A binder for this site on the family S51 peptidase of Corynebacterium epidermidicanis faced a twofold chemical problem: strand edges offered backbone groups in need of hydrogen-bond partners, while the nonpolar side chains around them needed shielding from water.

Target sequence: MLGSVDTVYVAGGETFDLLQVMHTSGAFEMLKDKVAAGLTYIGTSAGSVVAGPTIEHIAPMDSPEKAPDLHDYTGLSLVDACIVPHASGTIPAYPISVIEEIVAKFGERLPLQLLNDGQALLVEDGKATLI

Starting minibinder, 70 residues: RPPPRILAESEVDDDDDDDGSSGIWFFRRDAAGRLELVLAIPPPSPEALARNRERVADRVARYLARIDAQ

Predicted structure:
């Protein structure tokens, strides 16, 4: 069945719950294998964050308490950046103070990539382009 | 093997409602080149699927077009 798919779209409201669902459903390892074999991965918001090396940086923007059994925040590692979506500071749910907190707590240790709405990080052929 | 293509996107679309559009949605192209939903994880309710199937496919088609335009 999944052998014929060519694209996956990952949209999640809450990043920590999404990662837990990926583990409990078996999708975490399956997605890594399929993308390595040529599956196109499209992640929006939480789906963009889980594509990186870790989701720990997004805790100020999202809700770790919604996945209390999740202890390993390692992401899919499809991109080398820790995505911070909605980073303009103009989205009411994500004021600039939340973005500043993420940068202050994680910016020296993690490879943060802030994305304003309308921006995307595209990885093709191992090369990342901000588009 | 084809190179992987990954799009990590920050779109302020109305994704925060509880209408069942969240999740992991797998697509293939049919013989006419149209996107066909194969599987969603977790499985949406029949009502959520009816509400969102076309809307999600349209989003995916637009994202794929954006990728192809690069």
């Amino acid at each position: 069945m999944l052998g014929s798919v060519d694209t996956v779209y990952v949209a999640g409201g809450e990043t920590f719950d999404l990662l837990q669902v990926m583990h409990t459903s078996g999708a975490f390892e399956m997605l890594k294998d399929k993308v390595a074999a040529g599956l196109t991965y499209i992640g929006t918001s939480a789906g963009s964050v889980v594509a990186g090396p870790t989701i720990e940086h997004i805790a100020p923007m999202d809700s770790p308490e919604k996945a209390p059994d999740l202890h390993d925040y390692t992401g899919l590692s499809l991109v080398d950046a820790c995505i911070v979506p909605h980073a303009s500071g103009t989205i009411p749910a994500y004021p600039i103070s939340v973005i500043e907190e993420i940068v202050a707590k994680f910016g020296e240790r993690l490879p943060l990539q802030l994305l304003n709405d309308g921006q995307a990080l595209l990885v093709e052929d191992g090369k990342a382009t901000l588009i | 093997r084809p190179p992987p293509r990954i799009l990590a996107e920050s779109e302020v679309d109305d994704d925060d409602d509880d209408d069942g559009s969240s999740g992991i949605w797998f697509f293939r192209r049919d013989a006419a080149g149209r996107l066909e939903l194969v599987l969603a994880i977790p499985p949406p309710s029949p009502e959520a699927l009816a509400r969102n199937r076309e809307r999600v496919a349209d989003r995916v088609a637009r994202y794929l077009a954006r990728i192809d335009a690069q």

All structures and binding effects were computed, not measured, and may be mistaken.

In the starting model, the binder's first strand paired with target Y41 and G43 on one side and L121 and V123 on the other. Its second strand ran along target D6 to Y9, and its helix lay over target Y9, I42 and L122. In each round, a script made substitutions in the incumbent, the best binder so far, and these were carried forward only if predicted binding improved.

In round 1, the L7→Q + F26→V + F27→V + R28→S variant lost to the incumbent on predicted affinity. Glutamine at first-strand position 7 kept the backbone pairing but gave up leucine's packing against target I42 and L122. On the second strand, F26 had nestled among target L2, V5, V8, M30 and L31, whereas valine only grazed T7 and V8. Reduced nonpolar burial was a plausible cause, although no substitution was isolated.

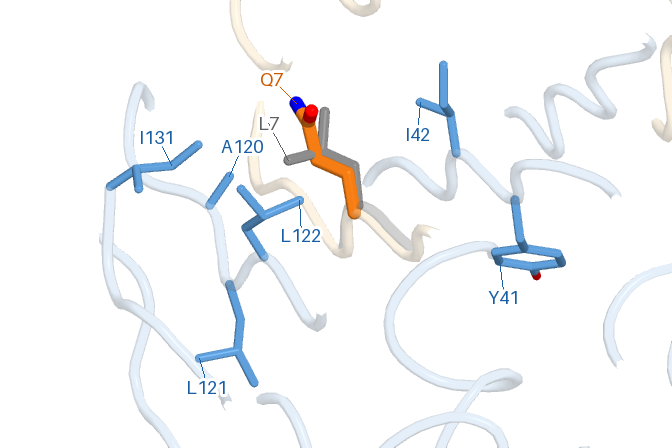
L7→Q near target I42, A120 and L122, with the old side chain gray, the new one orange and target residues blue. These views use one predicted model apiece and draw its polar contacts as dashes; the text goes by what most predictions agree on, which may be fewer bonds.

In round 2, the R66→V variant's predicted hold on the target was essentially unchanged. The helix arginine had hydrogen-bonded to the backbone of target G118 and I131, while valine merely brushed I131. Those bonds apparently contributed little net stability, perhaps because water could replace them.

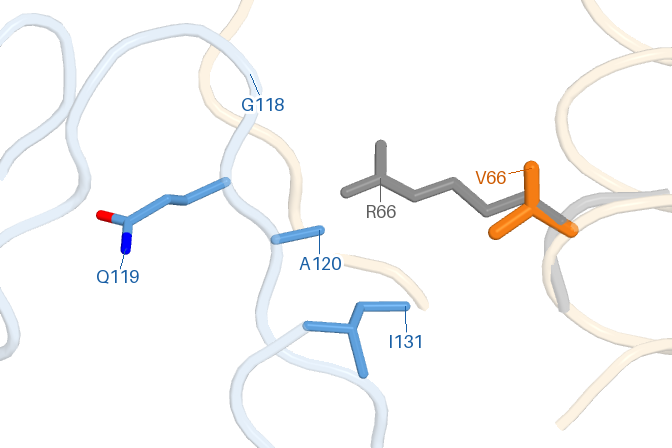
R66→V beside target G118 and I131.

Round 3 tested I6→V + E9→F + S22→L + Q70→N, and modelled binding held about level. Phenylalanine in the first strand added packing against target T44, G118 and Q119 and a backbone hydrogen bond to S48, while the loop leucine spread over target A11 to G13. Binder positions 6 and 70, now shorter, lost packing on target V35 and V123 and on L122, respectively. Gains and losses may have cancelled.

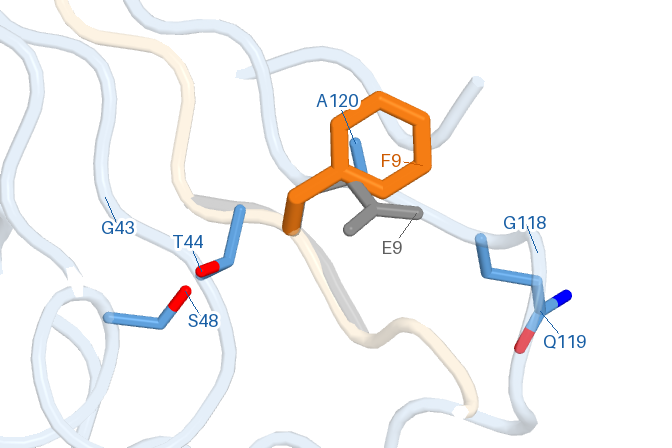
E9→F among target T44, S48, G118, Q119 and A120.

With R29→Y in round 4, predicted binding stayed steady. This second-strand position bonded to target D6 through its backbone, an interaction that tyrosine preserved while also resting against D6. Elsewhere, binder R28 lost its hydrogen bond to target S4, and binder L64 its contact with target T7.

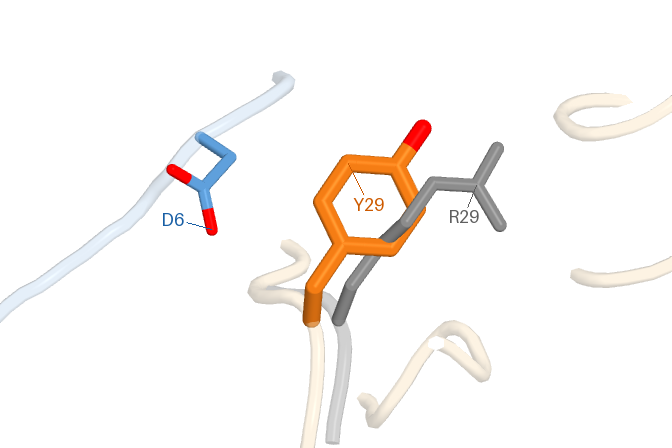
R29→Y next to target D6.

Round 5, S22→A, brought no appreciable change in computed binding. The loop serine had lain against target G12, and alanine only skimmed A11 to G13, suggesting that the hydroxyl was dispensable.

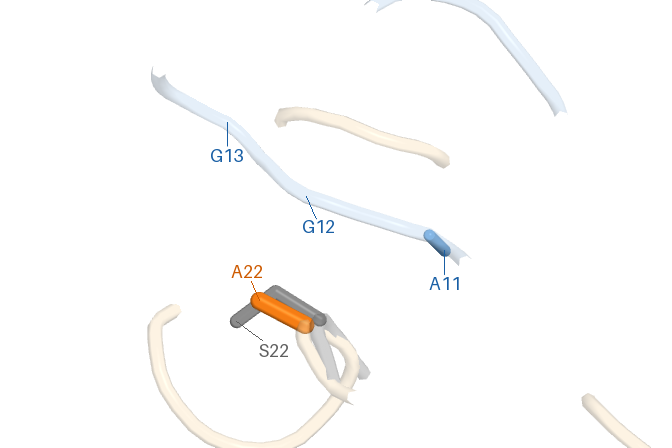
S22→A near target A11, G12 and G13.

The verdict on E11→Y in round 6 was much the same predicted binding. Both the glutamate and the tyrosine in this loop made only glancing contact near target H86 and D117, so the ring seemingly found nowhere to bury itself. A new contact between binder L7 and target I131 brought no evident benefit.

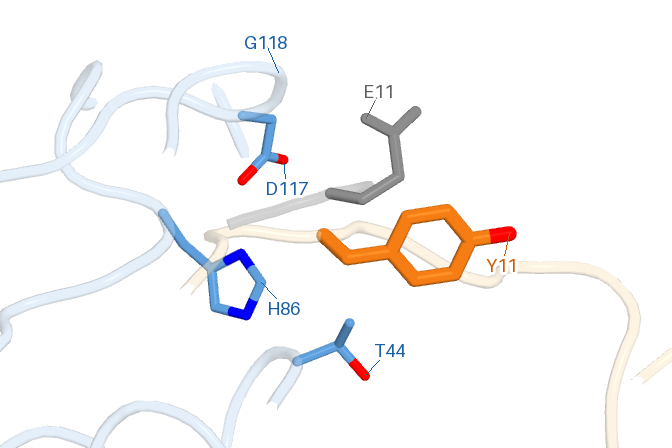
E11→Y with target T44, H86, D117 and G118.

In round 7, the R1→K + L7→E + I24→K + R28→M variant lost heavily on predicted affinity. It could not be placed reliably on the target, so its new contacts were unknown. In the incumbent, L7 had covered target I42, A120 and L122, and second-strand I24 had covered target V10 and M22. Burying charges in these nonpolar patches would probably be costly, though the other substitutions could have contributed.

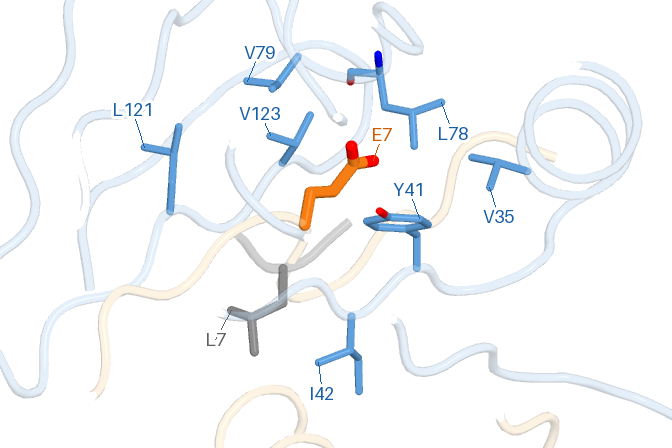
L7→E shown with target Y41, I42, L121 and V123.

In round 8, the R5→N + L7→V + W25→L + V56→M variant's modelled hold was weaker. Asparagine lacked the arginine's hydrogen bond to target T40, and valine at position 7 reached target I42 but no longer A120 or L122. Binder L25 still lay against target Y9, whereas M56 in the helix scarcely met it. Binder L64 and I67 also lost contacts, consistent with generally looser packing despite intact strand pairing.

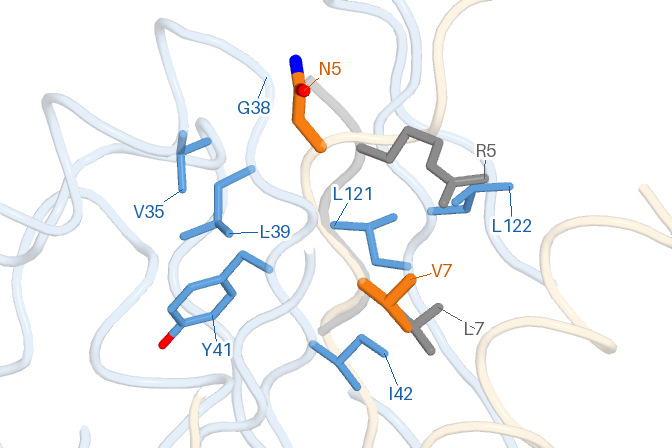
L7→V and R5→N near target Y41, I42 and L122.

Round 9 examined P2→H + R5→M + V12→Q + W25→M, and predicted binding remained comparable. Position 5 exchanged its bonds to target T40 and Y41 for packing on Y41, L78 and V123 and backbone pairing with V123. Binder I6 now paired with target Y41, suggesting a slipped strand. Histidine gained contact with target D125, glutamine let go of target I91 and D117, and M25 preserved the contacts with target Y9.

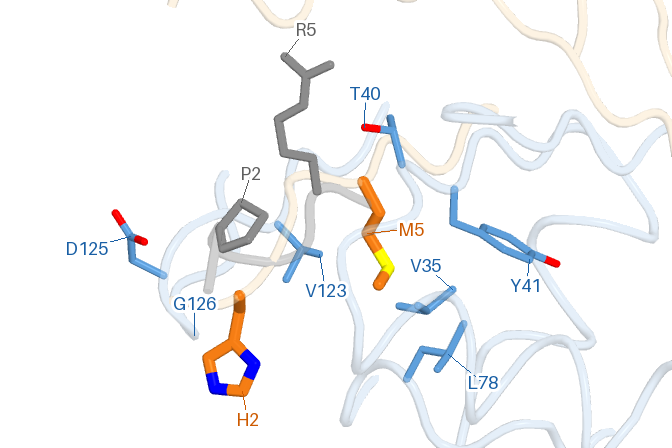
R5→M and P2→H with target T40, Y41, L78, V123 and D125.

With P4→K in round 10, computed binding held steady. Unlike proline, lysine has a backbone NH, and this loop position went from loose proximity to backbone pairing with target D125. Added flexibility may have offset the new bond.

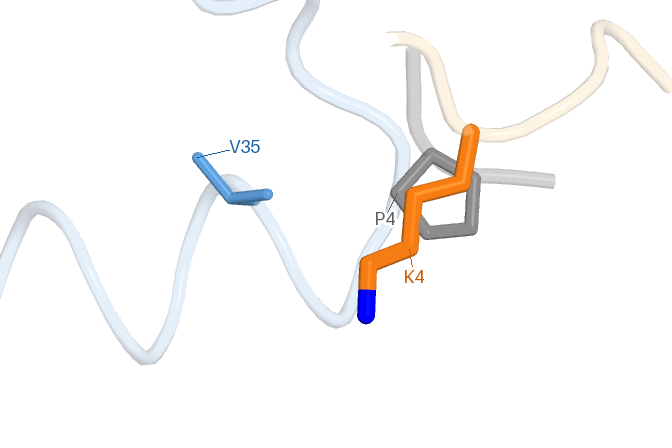
P4→K near target V35.

Round 11, I6→V + L7→H + V38→Q + P42→L, was a predicted regression from the incumbent. In the first strand, valine lost packing on target V35 and V123, and histidine lost target L122. Binder Q38 still met target V5, and position 42 had been marginal already. Because I6→V had also appeared in the tied third round, suspicion fell on the more polar residue at position 7, without proof.

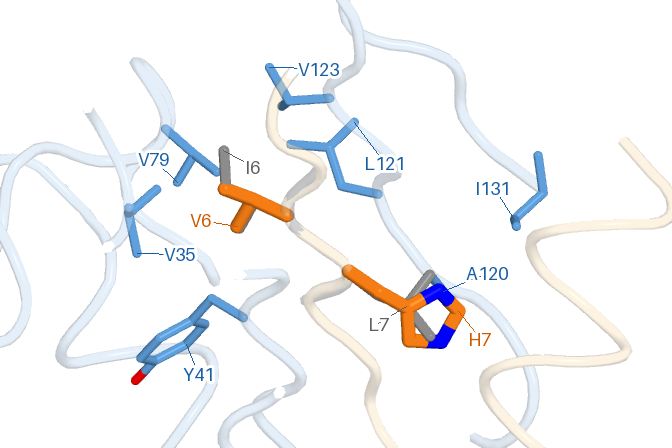
I6→V and L7→H among target V35, Y41, V79, A120 and V123.

For V12→H in round 12, the prediction was unchanged binding. The loop histidine kept contact with target I91, added H86 and bonded through its backbone to D117. Nearby, binder S10 gained hydrogen bonds to target H86 and L115 but lost its pairing with G118, apparently an even exchange.

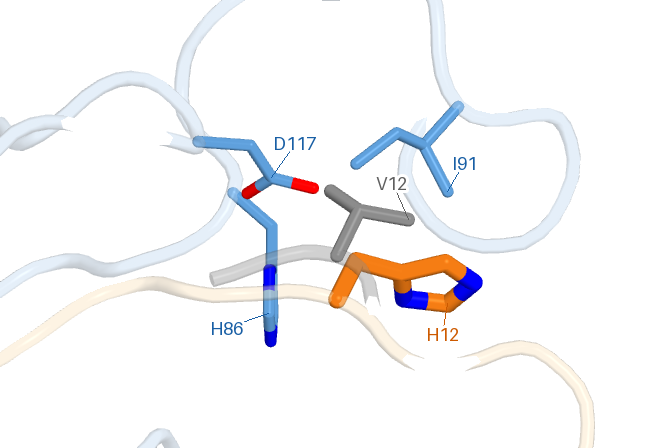
V12→H beside target H86, I91 and D117.

In round 13, the P3→F + A8→L + I41→K + R59→M variant fell far behind on predicted affinity. First-strand A8 had fitted against target S48 and I83, and leucine additionally reached Y41, A51 and V79. Binder F3 and M59 also gained contacts, while K41 made no lasting one. However, binder I6 lost packing on target Y41, and binder L7 on target I42 and A120. Bulk at position 8 may have displaced its neighbours, but this was not tested alone.

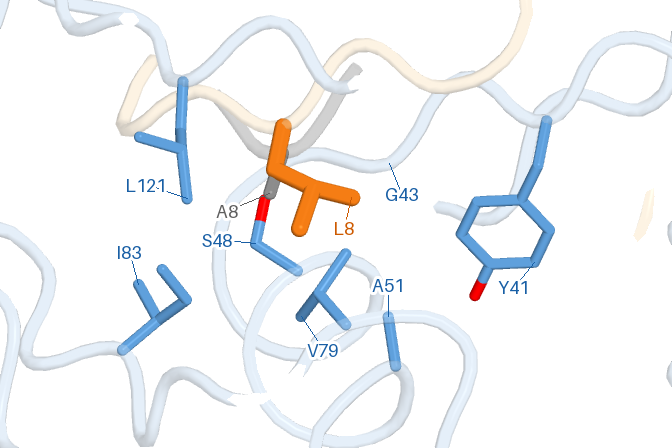
A8→L among target Y41, S48, A51, V79 and I83.

In round 14, the E9→Q variant's predicted hold on the target was stronger, and it replaced the starting design as the incumbent. Glutamine retained the first strand's pairing with target G43 and S45 and its packing on A120. It added a hydrogen bond and packing with target T44, plus a backbone bond to S48, and binder E11 replaced binder Y63 against T44. An amide can donate hydrogen bonds and is cheaper to bury than a carboxylate. Since uncharged phenylalanine had only tied, albeit alongside other substitutions, the bond to T44 was a likely contributor.

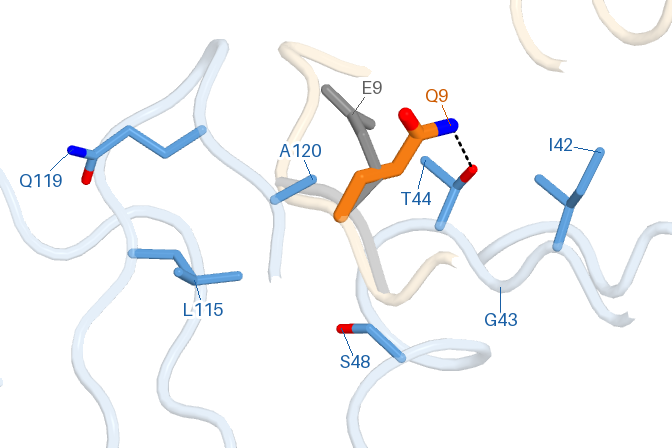
E9→Q with target G43, T44, S48 and A120.

Round 15 introduced A31→P, and expected binding stayed about the same. Neither residue at this loop position engaged the target consistently. Binder L39 picked up target M1 to no clear effect, and the proline was not retained.

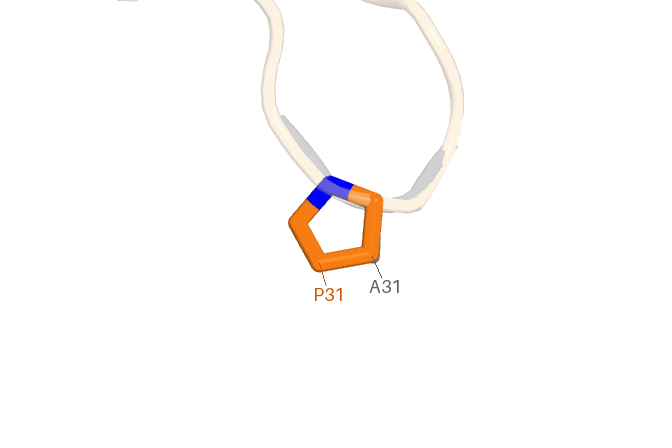
A31→P, with no target residue near enough to be drawn.

With D13→E + S21→M + S22→R + F26→L in round 16, predicted binding improved, and all four joined Q9 in the incumbent. Positions 13 and 21 still made little or no contact, while R22 settled against target G13. Leucine at position 26 kept only target V8 from phenylalanine's broad patch, but binder I24 gained target L18. The second strand may have seated differently; the contacts did not clearly explain the gain or single out a substitution.

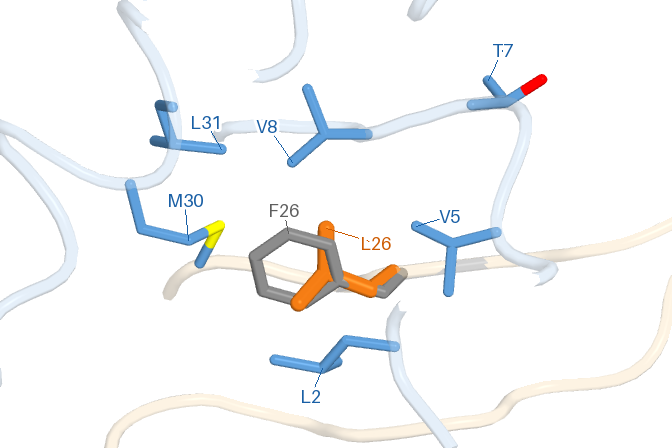
F26→L near target L2, V5, V8, M30 and L31.

Round 17, P3→A + R5→Y + E11→K + W25→Y, was a step back in computed binding. Tyrosine at position 5 bonded to target E124 instead of T40, and alanine lost target D125, whereas Y25 preserved the contacts with target Y9. Binder positions 9 and 11 both came away from target T44. Loss of the glutamine's hydrogen bond there offered one possible explanation.

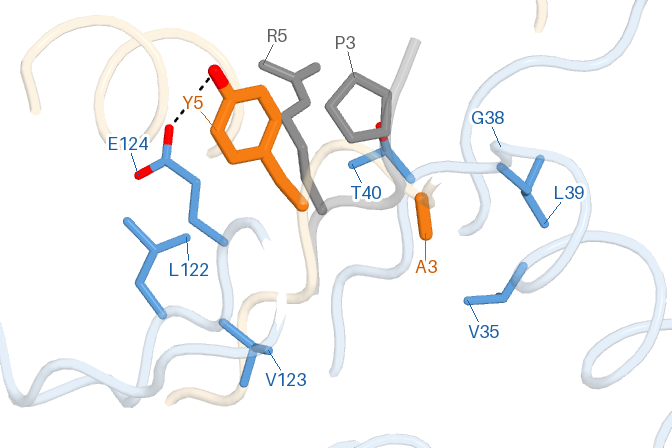
R5→Y and P3→A near target G38, L39, T40 and E124.

The verdict on R5→L in round 18 was reduced predicted binding. Leucine abandoned the bonds to target T40 and Y41, packing instead on Y41, L78 and V123 and pairing with V123. Binder I6 and L7 lost packing on target V123 and L122, respectively, and binder Q9 lost its bond to target T44. Methionine had made a similar switch in a tied variant that lacked Q9, so the cost probably reflected disturbance along the strand more than loss of the T40 bond itself.

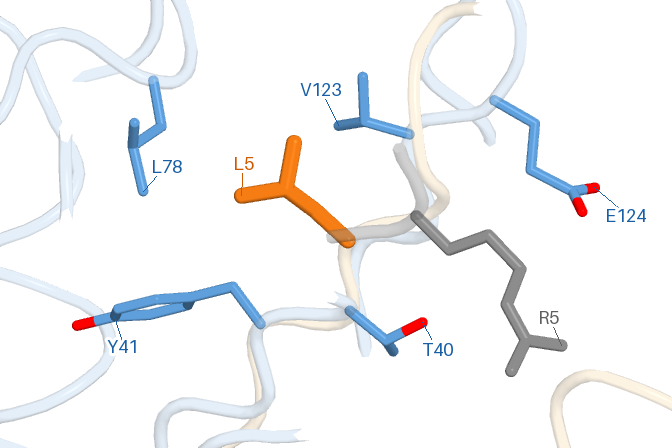
R5→L with target T40, Y41, L78 and V123.

In round 19, the Q9→S + V38→W + Y63→L + L64→S variant trailed the incumbent on predicted affinity. Serine at position 9 kept the backbone pairing but no longer reached target T44 or A120. In the helix, position 63 lost target Y9, and position 64 lost its packing on target T7 and I42. Third-strand W38 kept target V5 but not M1. Any of these losses could have mattered.

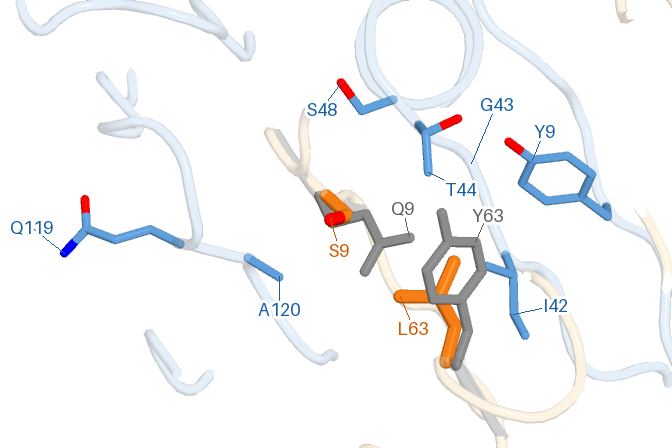
Q9→S and Y63→L near target Y9, I42, T44 and A120.

The best design overall came from round 16. It carried E9→Q + D13→E + S21→M + S22→R + F26→L, had a confidently modelled interface, and was predicted to bind far better than the start.

Final sequence: RPPPRILAQSEVEDDDDDDGMRGIWLFRRDAAGRLELVLAIPPPSPEALARNRERVADRVARYLARIDAQ

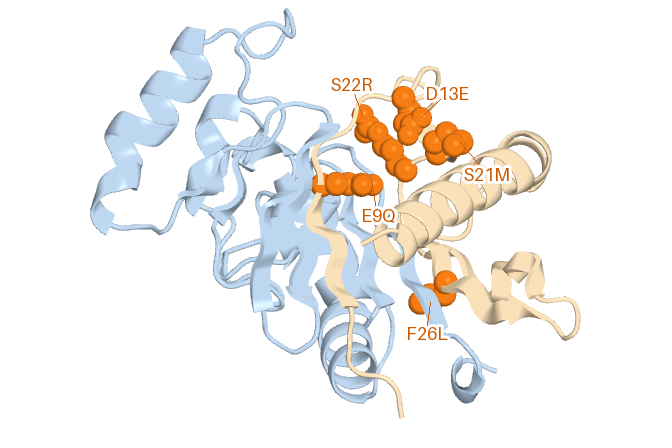
The final complex, with the target pale blue, the binder pale orange and the side chains that differ from the start as orange spheres.

Taken together, the predictions favored a binder whose first strand paired on both edges and carried closely fitted side chains: arginine at position 5, a branched nonpolar residue at 6, leucine at 7, a small residue at 8 and glutamine at 9, bonded to target T44. Single substitutions supported the choices at 5 and 9, while the rest were inferred from combinations. The favored design also kept nonpolar residues at second-strand positions 24 and 26, and helix residues Y63 and L64 over target T7, Y9 and I42. Binder positions 4, 11, 12, 22, 29, 31 and 66 tolerated the single changes tried. The predictions argued against charge at 7 or 24, bulk at 8, smaller side chains at 63 and 64, and new contacts gained at the expense of the first strand's existing fit.